# Reading a nanobody interface on Cas2

An arginine projects from a helix of the target and meets aspartates on the binder. It marks a site where charged and polar side chains lie beside a small nonpolar patch. The target is the CRISPR-associated endoribonuclease Cas2 from Alphaproteobacteria, and the binder is a nanobody. Every structure and binding effect here is a computer prediction rather than a measurement.

Target sequence: MWILLMFDLPTDTKQQRKDATDFRNFLLDEGFERSQFSVYARFVNGKEAFATRVNRIERHLPESGDIQILNFTDRQYRDIVHFSDQGRKTPRENPQQLVMF

Starting nanobody: QVQLQESGGGLVQPGGSLRLSCAASGFTIGNYAMSWVRQAPGEGREWVSGIHPFVDTKDYADSVKGRFTIARDNVKNTLYLLMDSLKSDDTAVYYCAKGPAGSFGLRERFLDSWGQGTQVTVSS

Folding the sequences together gives this model.
């Protein structure tokens, strides 16, 4: 089972920018990996582990902003369709490896 | 029709105990995030405790941890809050609240349906 966390946090003030940075660092410390800007993912071993992670995230929520927490089966996560390499030359020469993710 | 009806509040002395009940109708409580939220006079709402859908994983506010116990009875479709070692600071209206389908969020901002509340008063 995979957790996917997406958020939109305000950055209009110095404190809001610090709170957003602290939340990103908290997610990394909790074993999340950044999938895209403001999108983080982590593997968990079932619904109890998912609920435990939700408890930890809720204790660390910034005062403001939108946060969504999704769960996926391993099959659903594997089958995510990804489009990224449209005519761009990059150090990575195989765009099919990006689609696999 | 989603309905939540709290009961079991009352007047109790410090150190006393109460059991709050929340009878649910129009939905199966085991499939939804369920929480207790309280509001003291002149104060904002304070989340007290919650239980996640499908599992028995719970969480508690630090102010009540070790004194309060949340429980769910899926047969009676009823949520409970067992309150021990009550203090004057626990005086509030206690609300039962439900999250939307698919949500695991327990805090007030994630809850979409609310009961009318039951008054708990702790005074000597």
């Amino acid at each position: 089972m995979w957790i996917l966390l997406m958020f939109d946090l305000p950055t209009d003030t110095k404190q809001q920018r610090k709170d957003a940075t602290d939340f990103r660092n908290f997610l990394l410390d909790e074993g999340f990996e950044r999938s895209q800007f403001s999108v983080y993912a982590r593997f968990v071993n079932g619904k109890e582990a998912f609920a435990t992670r939700v408890n930890r995230i809720e204790r660390h929520l910034p005062e403001s902003g939108d946060i969504q927490i999704l769960n996926f089966t391993d099959r659903q996560y594997r089958d995510i369709v990804h489009f990224s390499d449209q005519g761009r030359k990059t150090p990575r020469e195989n765009p099919q490896q990006l689609v696999m993710f | 029709q989603v309905q939540l009806q709290e009961s079991g509040g009352g007047l109790v002395q410090p150190g006393g105990s109460l059991r709050l009940s929340c009878a649910a109708s129009g939905f199966t409580i085991g499939n939804y995030a369920m929480s207790w939220v309280r509001q003291a006079p002149g104060e904002g709402r304070e989340w007290v405790s919650g239980i996640h859908p499908f599992v028995d994983t719970k969480d508690y506010a630090d102010s009540v941890k070790g004194r309060f116990t949340i429980a769910r009875d899926n047969v009676k479709n009823t949520l409970y809050l067992l309150m021990d070692s009550l203090k004057s600071d626990d005086t509030a209206v206690y609300y039962c609240a439900k999250g939307p389908a698919g949500s695991f969020g327990l805090r007030e901002r994630f809850l979409d349906s609310w009961g009318q509340g039951t008054q708990v008063t702790v005074s000597s």

Numbering runs sequentially along each chain, without an antibody scheme. The arginine is target R59, which forms salt bridges with binder D59 and D62. The binder's CDR2 loop lies along the helix from target K47 to R59, while CDR3 reaches target F50, A51, V54, E58 and L61.

Each trial makes replacements in the working design, the best so far, and is compared with it. Replacements carry forward only when the variant ranks higher.

## CDR2 and the middle of the helix

Trial 1, H52→F + R107→S + R109→S, ranks far worse than the starting design. Binder H52 hydrogen-bonds to target N55 and the backbone of A51, and binder R107 forms a salt bridge with target E58. Phenylalanine cannot make those hydrogen bonds, and serine carries no charge. Either loss could matter, but the variant has no reliable modelled pose, so its new contacts are unknown.

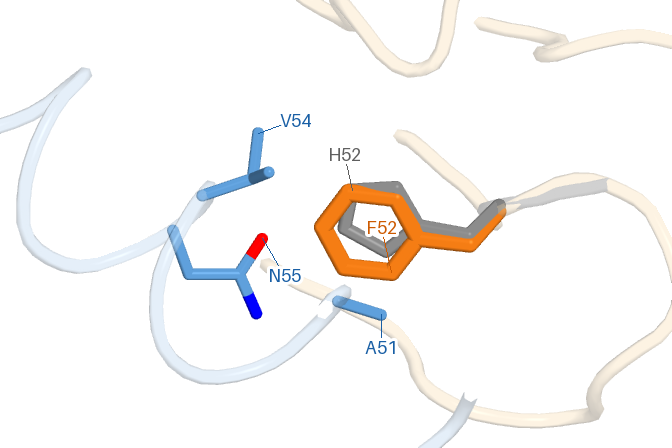
H52→F overlaid on the working design's pose near target A51, V54 and N55, with the old side chain gray, the new one orange and target residues blue. Each close-up shows one of several predicted models, with close polar atoms joined by dashes; the text goes by what most predictions agree on, which may be fewer bonds.

In trial 2, F54→N + D59→Y + R109→K is predicted to weaken binding greatly. Binder F54 and R109 only graze the target, whereas D59 rests against target N55 and pairs with R59. The variant cannot be placed with confidence, but losing that charge pair is a plausible cause.

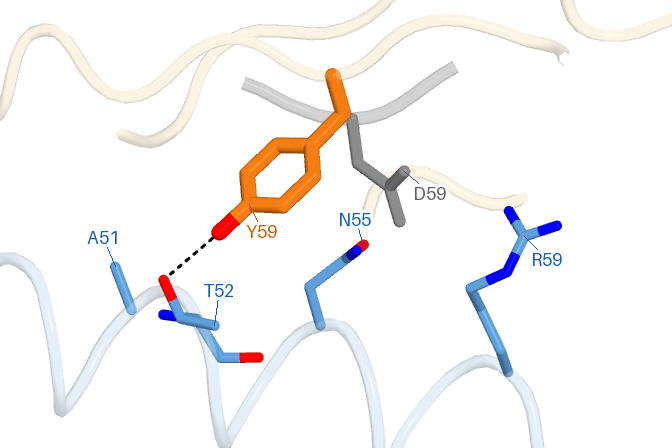
D59→Y beside target A51, T52, N55 and R59.

Trial 3 combines T57→Y + F104→L and ranks lower. Binder T57 lies against target A51, and F104 covers the nonpolar patch of target F50, A51 and V54. Tyrosine may crowd the helix, or leucine may cover the patch less well than a ring. The pose is too uncertain to tell.

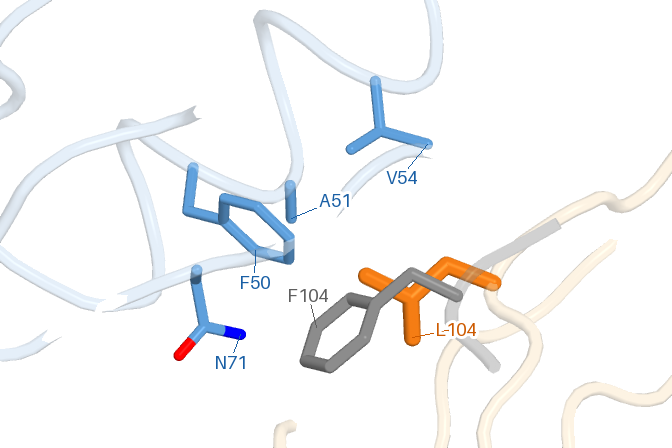
F104→L with target F50, A51, V54 and N71.

With T57→F + E108→L + F110→Y, trial 4 comes out far behind in the prediction. Binder F110 leans on target E58 and L61, while E108 has no steady partner. The replacements add a hydroxyl at 110, remove a charge and again put a ring at 57, and no dependable pose separates their effects.

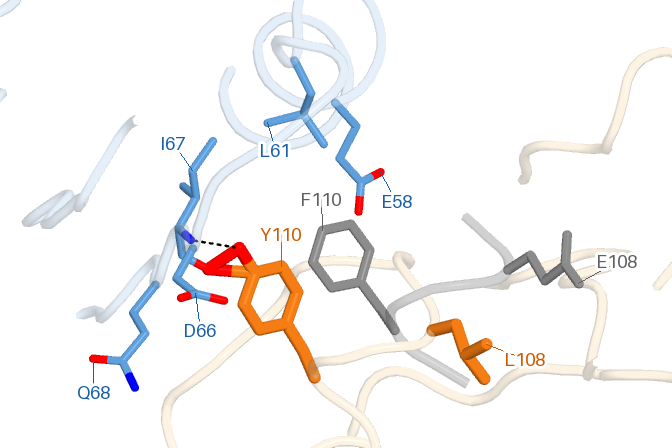
F110→Y and E108→L near target E58, L61 and I67.

Trial 5, M34→T + H52→L + T57→F, ranks far lower and yields no trustworthy complex. Leucine gives up the hydrogen bonds of binder H52, while phenylalanine adds bulk beside target A51. Binder M34, in CDR1, makes no steady target contact. This position usually faces the nanobody core, so any effect there is probably indirect.

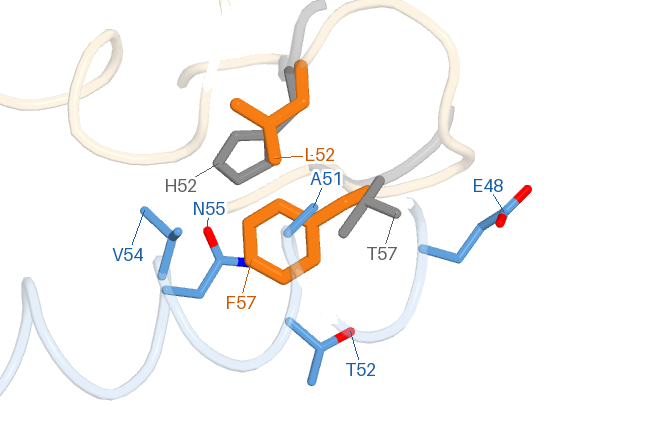
H52→L and T57→F overlaid on the working pose near target E48, A51, T52 and N55.

T57→F + E108→L, in trial 6, also ranks far worse, with its placement unresolved. This is trial 4 without the change at binder F110, so that change is not needed for a large loss. Every variant with a ring at binder 57 has fallen behind, suggesting a poor fit against target A51, although E108→L may contribute here.

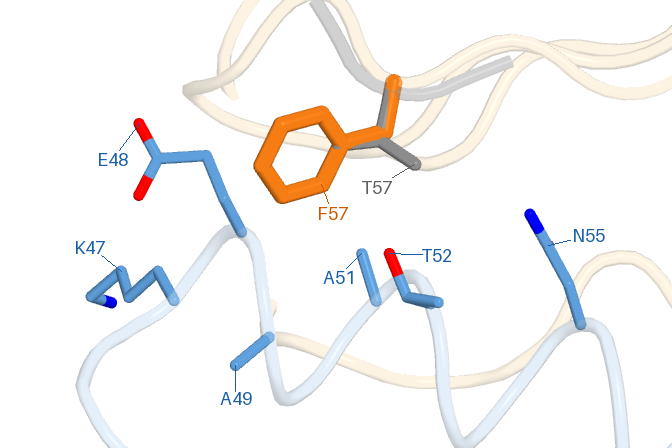
T57→F overlaid on the working pose beside target E48, A51, T52 and N55.

## CDR3 and the nonpolar patch

Trial 7 makes G105→S + R109→Y and is predicted to weaken binding. Binder G105 brushes target E58, and R109 brushes the target loop from L61 to E63. These light contacts do not explain the result, and the variant's own are uncertain. The starting nanobody remains the working design.

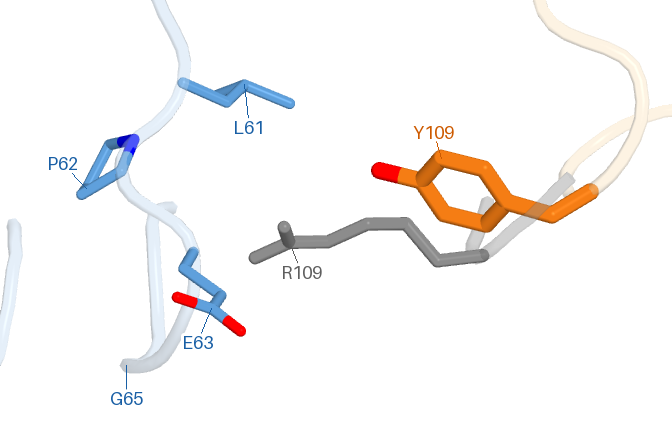
R109→Y beside target L61, P62, E63 and G65.

Trial 8 makes F54→Y + F104→W and is predicted to strengthen binding. Binder Y54 only skims target K47, as phenylalanine did. W104 keeps the contacts with target F50, A51 and V54 and extends to K47. Elsewhere, binder R109 gains a hydrogen bond to the backbone of target P62. Wider coverage by the larger ring is a reasonable explanation, though neither replacement is tested alone. Both enter the working design.

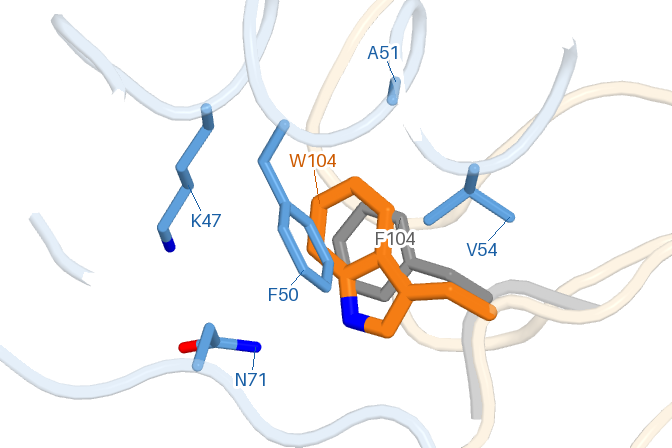
F104→W with target K47, F50, A51 and V54.

## Where CDR2 and CDR3 share the helix

In trial 9, H52→F + T57→F + W104→F ranks far below the new working design. All three binder positions touch target A51. H52 also hydrogen-bonds to target N55, and T57 now does so to target E48. No reliable pose emerges, but phenylalanines cannot supply these polar contacts, which may explain the drop.

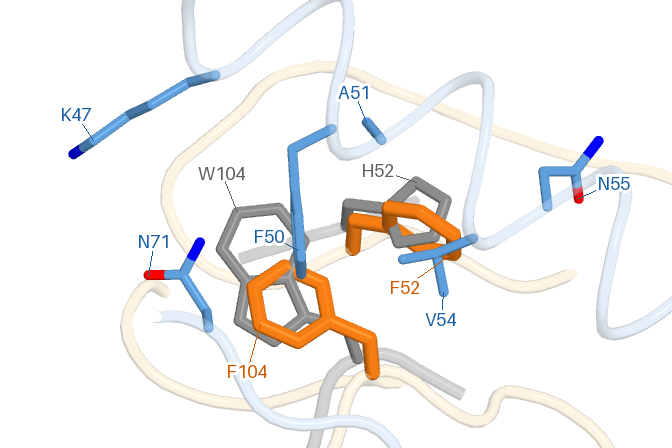
W104→F and H52→F around target K47, F50, A51, V54 and N55.

Trial 10, H52→F + E108→L + R109→S, comes out far behind in the prediction and has no settled placement. In the working design, binder R109 lies against target L61 and hydrogen-bonds to the backbone of P62 and E63. Serine probably cannot reach that loop, and the hydrogen bonds of binder H52 are forfeited again.

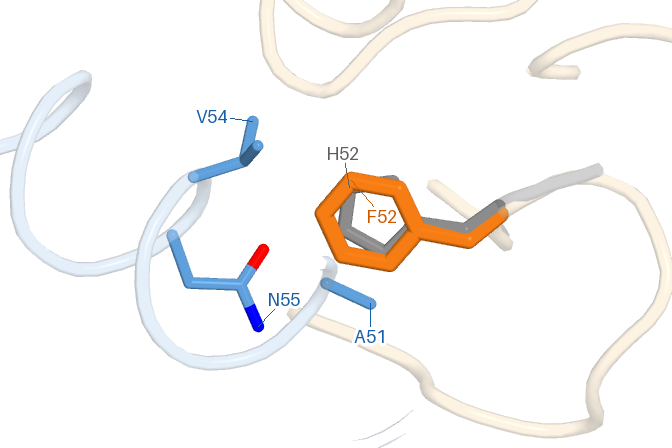
H52→F overlaid on the working pose at target A51, V54 and N55.

The pair H52→S + V55→Y ranks far worse in trial 11. Serine is polar but may be too short to replace histidine against target A51, V54 and N55. Binder V55 sits against target K47 and E48, where tyrosine may be too large. Without a dependable pose, both ideas remain inferences.

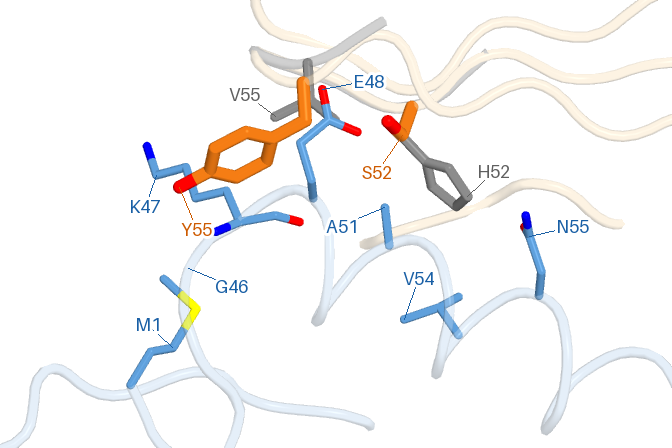
H52→S and V55→Y overlaid on the working pose near target K47, E48, A51, V54 and N55.

Trial 12 introduces W104→I + G105→K, which is predicted to weaken binding sharply. Isoleucine removes the binder's broad ring from the nonpolar patch. A lysine near target E58 might seem to offer a salt bridge, but no credible complex supports one. A nearby opposite charge does not guarantee a gain.

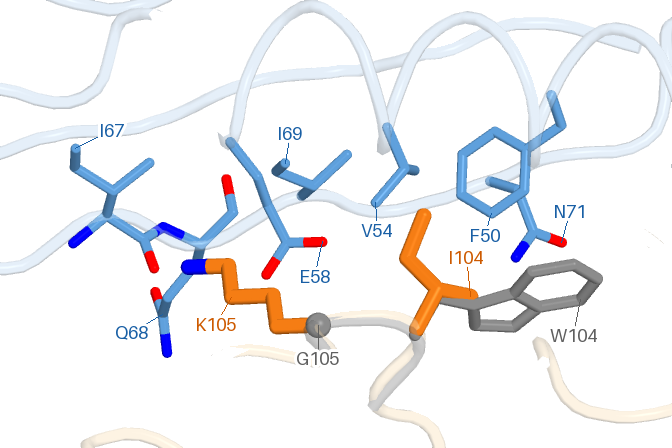
W104→I and G105→K overlaid on the working pose near target F50, V54, E58 and I69.

G30→N + Y54→F + W104→F, in trial 13, ranks far lower. This undoes trial 8, removing the tryptophan that reaches target K47, and also changes a CDR1 glycine with no steady target contact. The drop exceeds the earlier gain, hinting that binder G30 matters for loop shape, but the uncertain pose cannot confirm it.

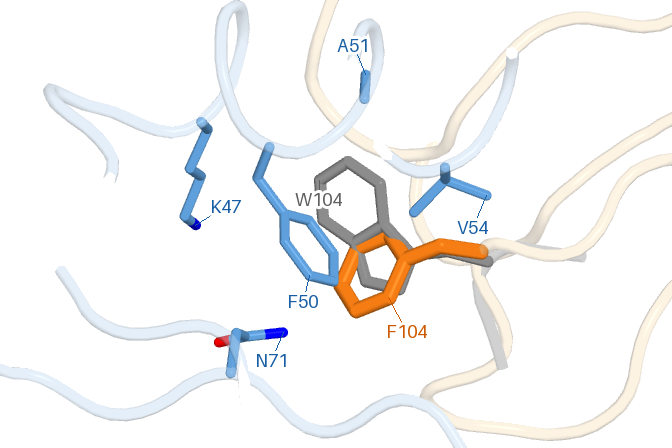
W104→F overlaid on the working pose at target K47, F50, A51 and V54.

Trial 14, V55→H + W104→K, falls far behind in the prediction and cannot be placed reliably. Lysine would bring a charge onto the nonpolar patch, close to the like charge of target K47. Histidine also replaces the compact valine beside target K47 and E48, so either change could be costly.

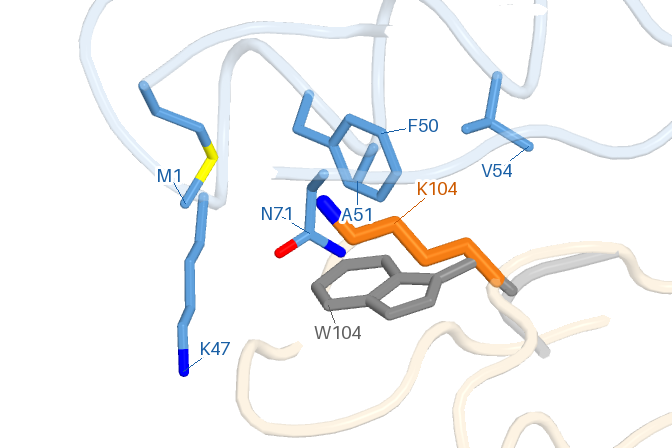
W104→K overlaid on the working pose near target K47, F50, A51 and V54.

Trial 15, T57→N + W104→F + G105→L, comes out far ahead in the prediction. Binder T57 touched target A51 and hydrogen-bonded to E48. N57 lies against both and hydrogen-bonds to target T52 and the backbone of E48, so a small amide appears to suit this stretch. Where binder G105 only brushed target E58, L105 rests against it and reaches I69 on a target strand, plausibly burying more nonpolar surface.

There are trade-offs. Binder F104 keeps the nonpolar patch but no longer reaches target K47, binder H52 loses its bond to the target A51 backbone, and binder F110 loses contact with target E58. Tryptophan is evidently dispensable in this combination, but no single replacement can take the credit. All three join Y54 in the working design.

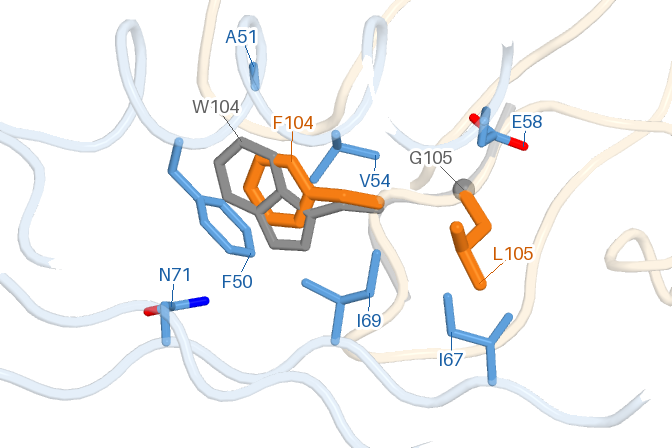
W104→F and G105→L with target F50, A51, V54, E58 and I69.

## Around target E58 and back along the helix

In trial 16, L106→K + R107→Q ranks far worse than this working design. Both binder residues hydrogen-bond to target E58 through their backbones, and R107 also lies against it. Glutamine would remove a like charge near target R59, yet the pair gives no net benefit. The new side chains may disturb the loop, though its placement is unresolved.

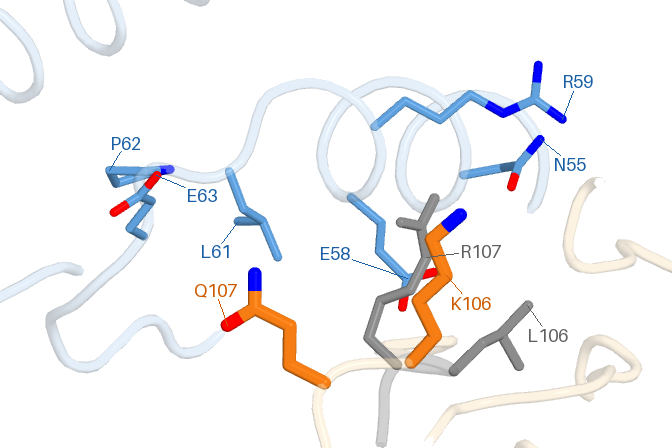
R107→Q and L106→K near target N55, E58, R59 and L61.

Trial 17, V55→N + L106→Y + R107→D, is predicted to weaken binding greatly. Aspartate would put a negative charge beside target E58, and asparagine would alter the valine contact with target K47 and E48. Repulsion is plausible, but there is no dependable pose to show it.

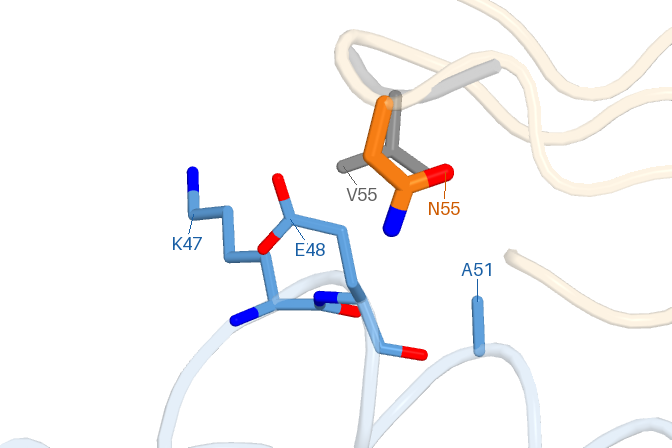
V55→N overlaid on the working pose beside target K47, E48 and A51.

With V55→T + L106→Y, trial 18 ranks far lower, again without a reliable complex. Threonine is about the size of valine, and binder L106 bonds to target E58 through its backbone, so the contacts explain little. Added polarity at 55 or added bulk at 106 may be responsible.

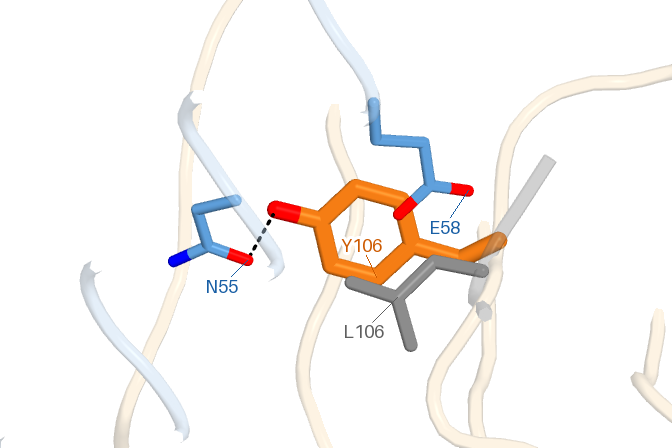
L106→Y near target N55 and E58.

Trial 19 combines H52→W + Y54→V + L106→I and comes out far behind in the prediction. Binder H52 fits against target A51, V54 and N55 and hydrogen-bonds to N55, a geometry tryptophan may be too large to copy. The variant's pose is uncertain, and the branched replacements at 54 and 106 could also reshape their loops.

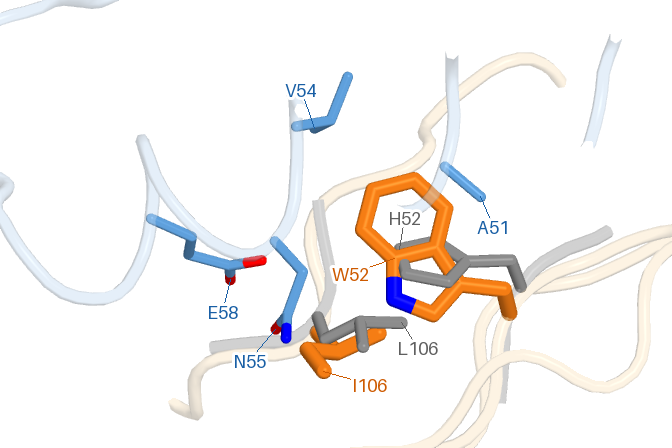
H52→W and L106→I with target A51, V54, N55 and E58.

## The whole interface

The best design is that of trial 15, which ranks far better than the start and has a confidently modelled interface. It carries F54→Y + T57→N + G105→L, with position 104 back at phenylalanine.

Final nanobody: QVQLQESGGGLVQPGGSLRLSCAASGFTIGNYAMSWVRQAPGEGREWVSGIHPYVDNKDYADSVKGRFTIARDNVKNTLYLLMDSLKSDDTAVYYCAKGPAGSFLLRERFLDSWGQGTQVTVSS

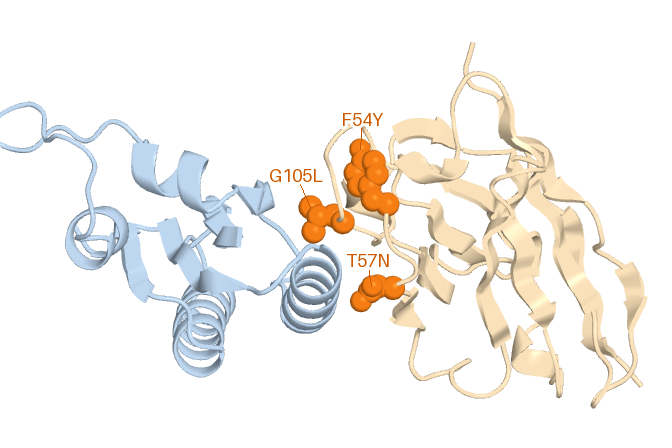
The final complex, with the target pale blue, the binder pale orange and side chains that differ from the start as orange spheres.

Along the target helix, the predictions favor compact CDR2 side chains: histidine at 52 for target N55, valine at 55 against target K47 and E48, and asparagine at 57 for target E48 and T52. Binder D59 and D62 supply the negative charge that meets target R59.

In CDR3, they favor an aromatic ring at 104 over target F50, A51 and V54, with leucine at 105 reaching target I69. The backbones of binder L106 and R107 hold target E58, the long polar side chain of R109 suits the target loop at P62 and E63, and F110 covers target L61 and I67.

The predictions argue against replacing binder H52, V55, D59, L106 or R107, putting a ring at 57, or removing the ring at 104. Because every trial changes several residues, these preferences rest on combinations, and they are firmest where the same pattern recurs.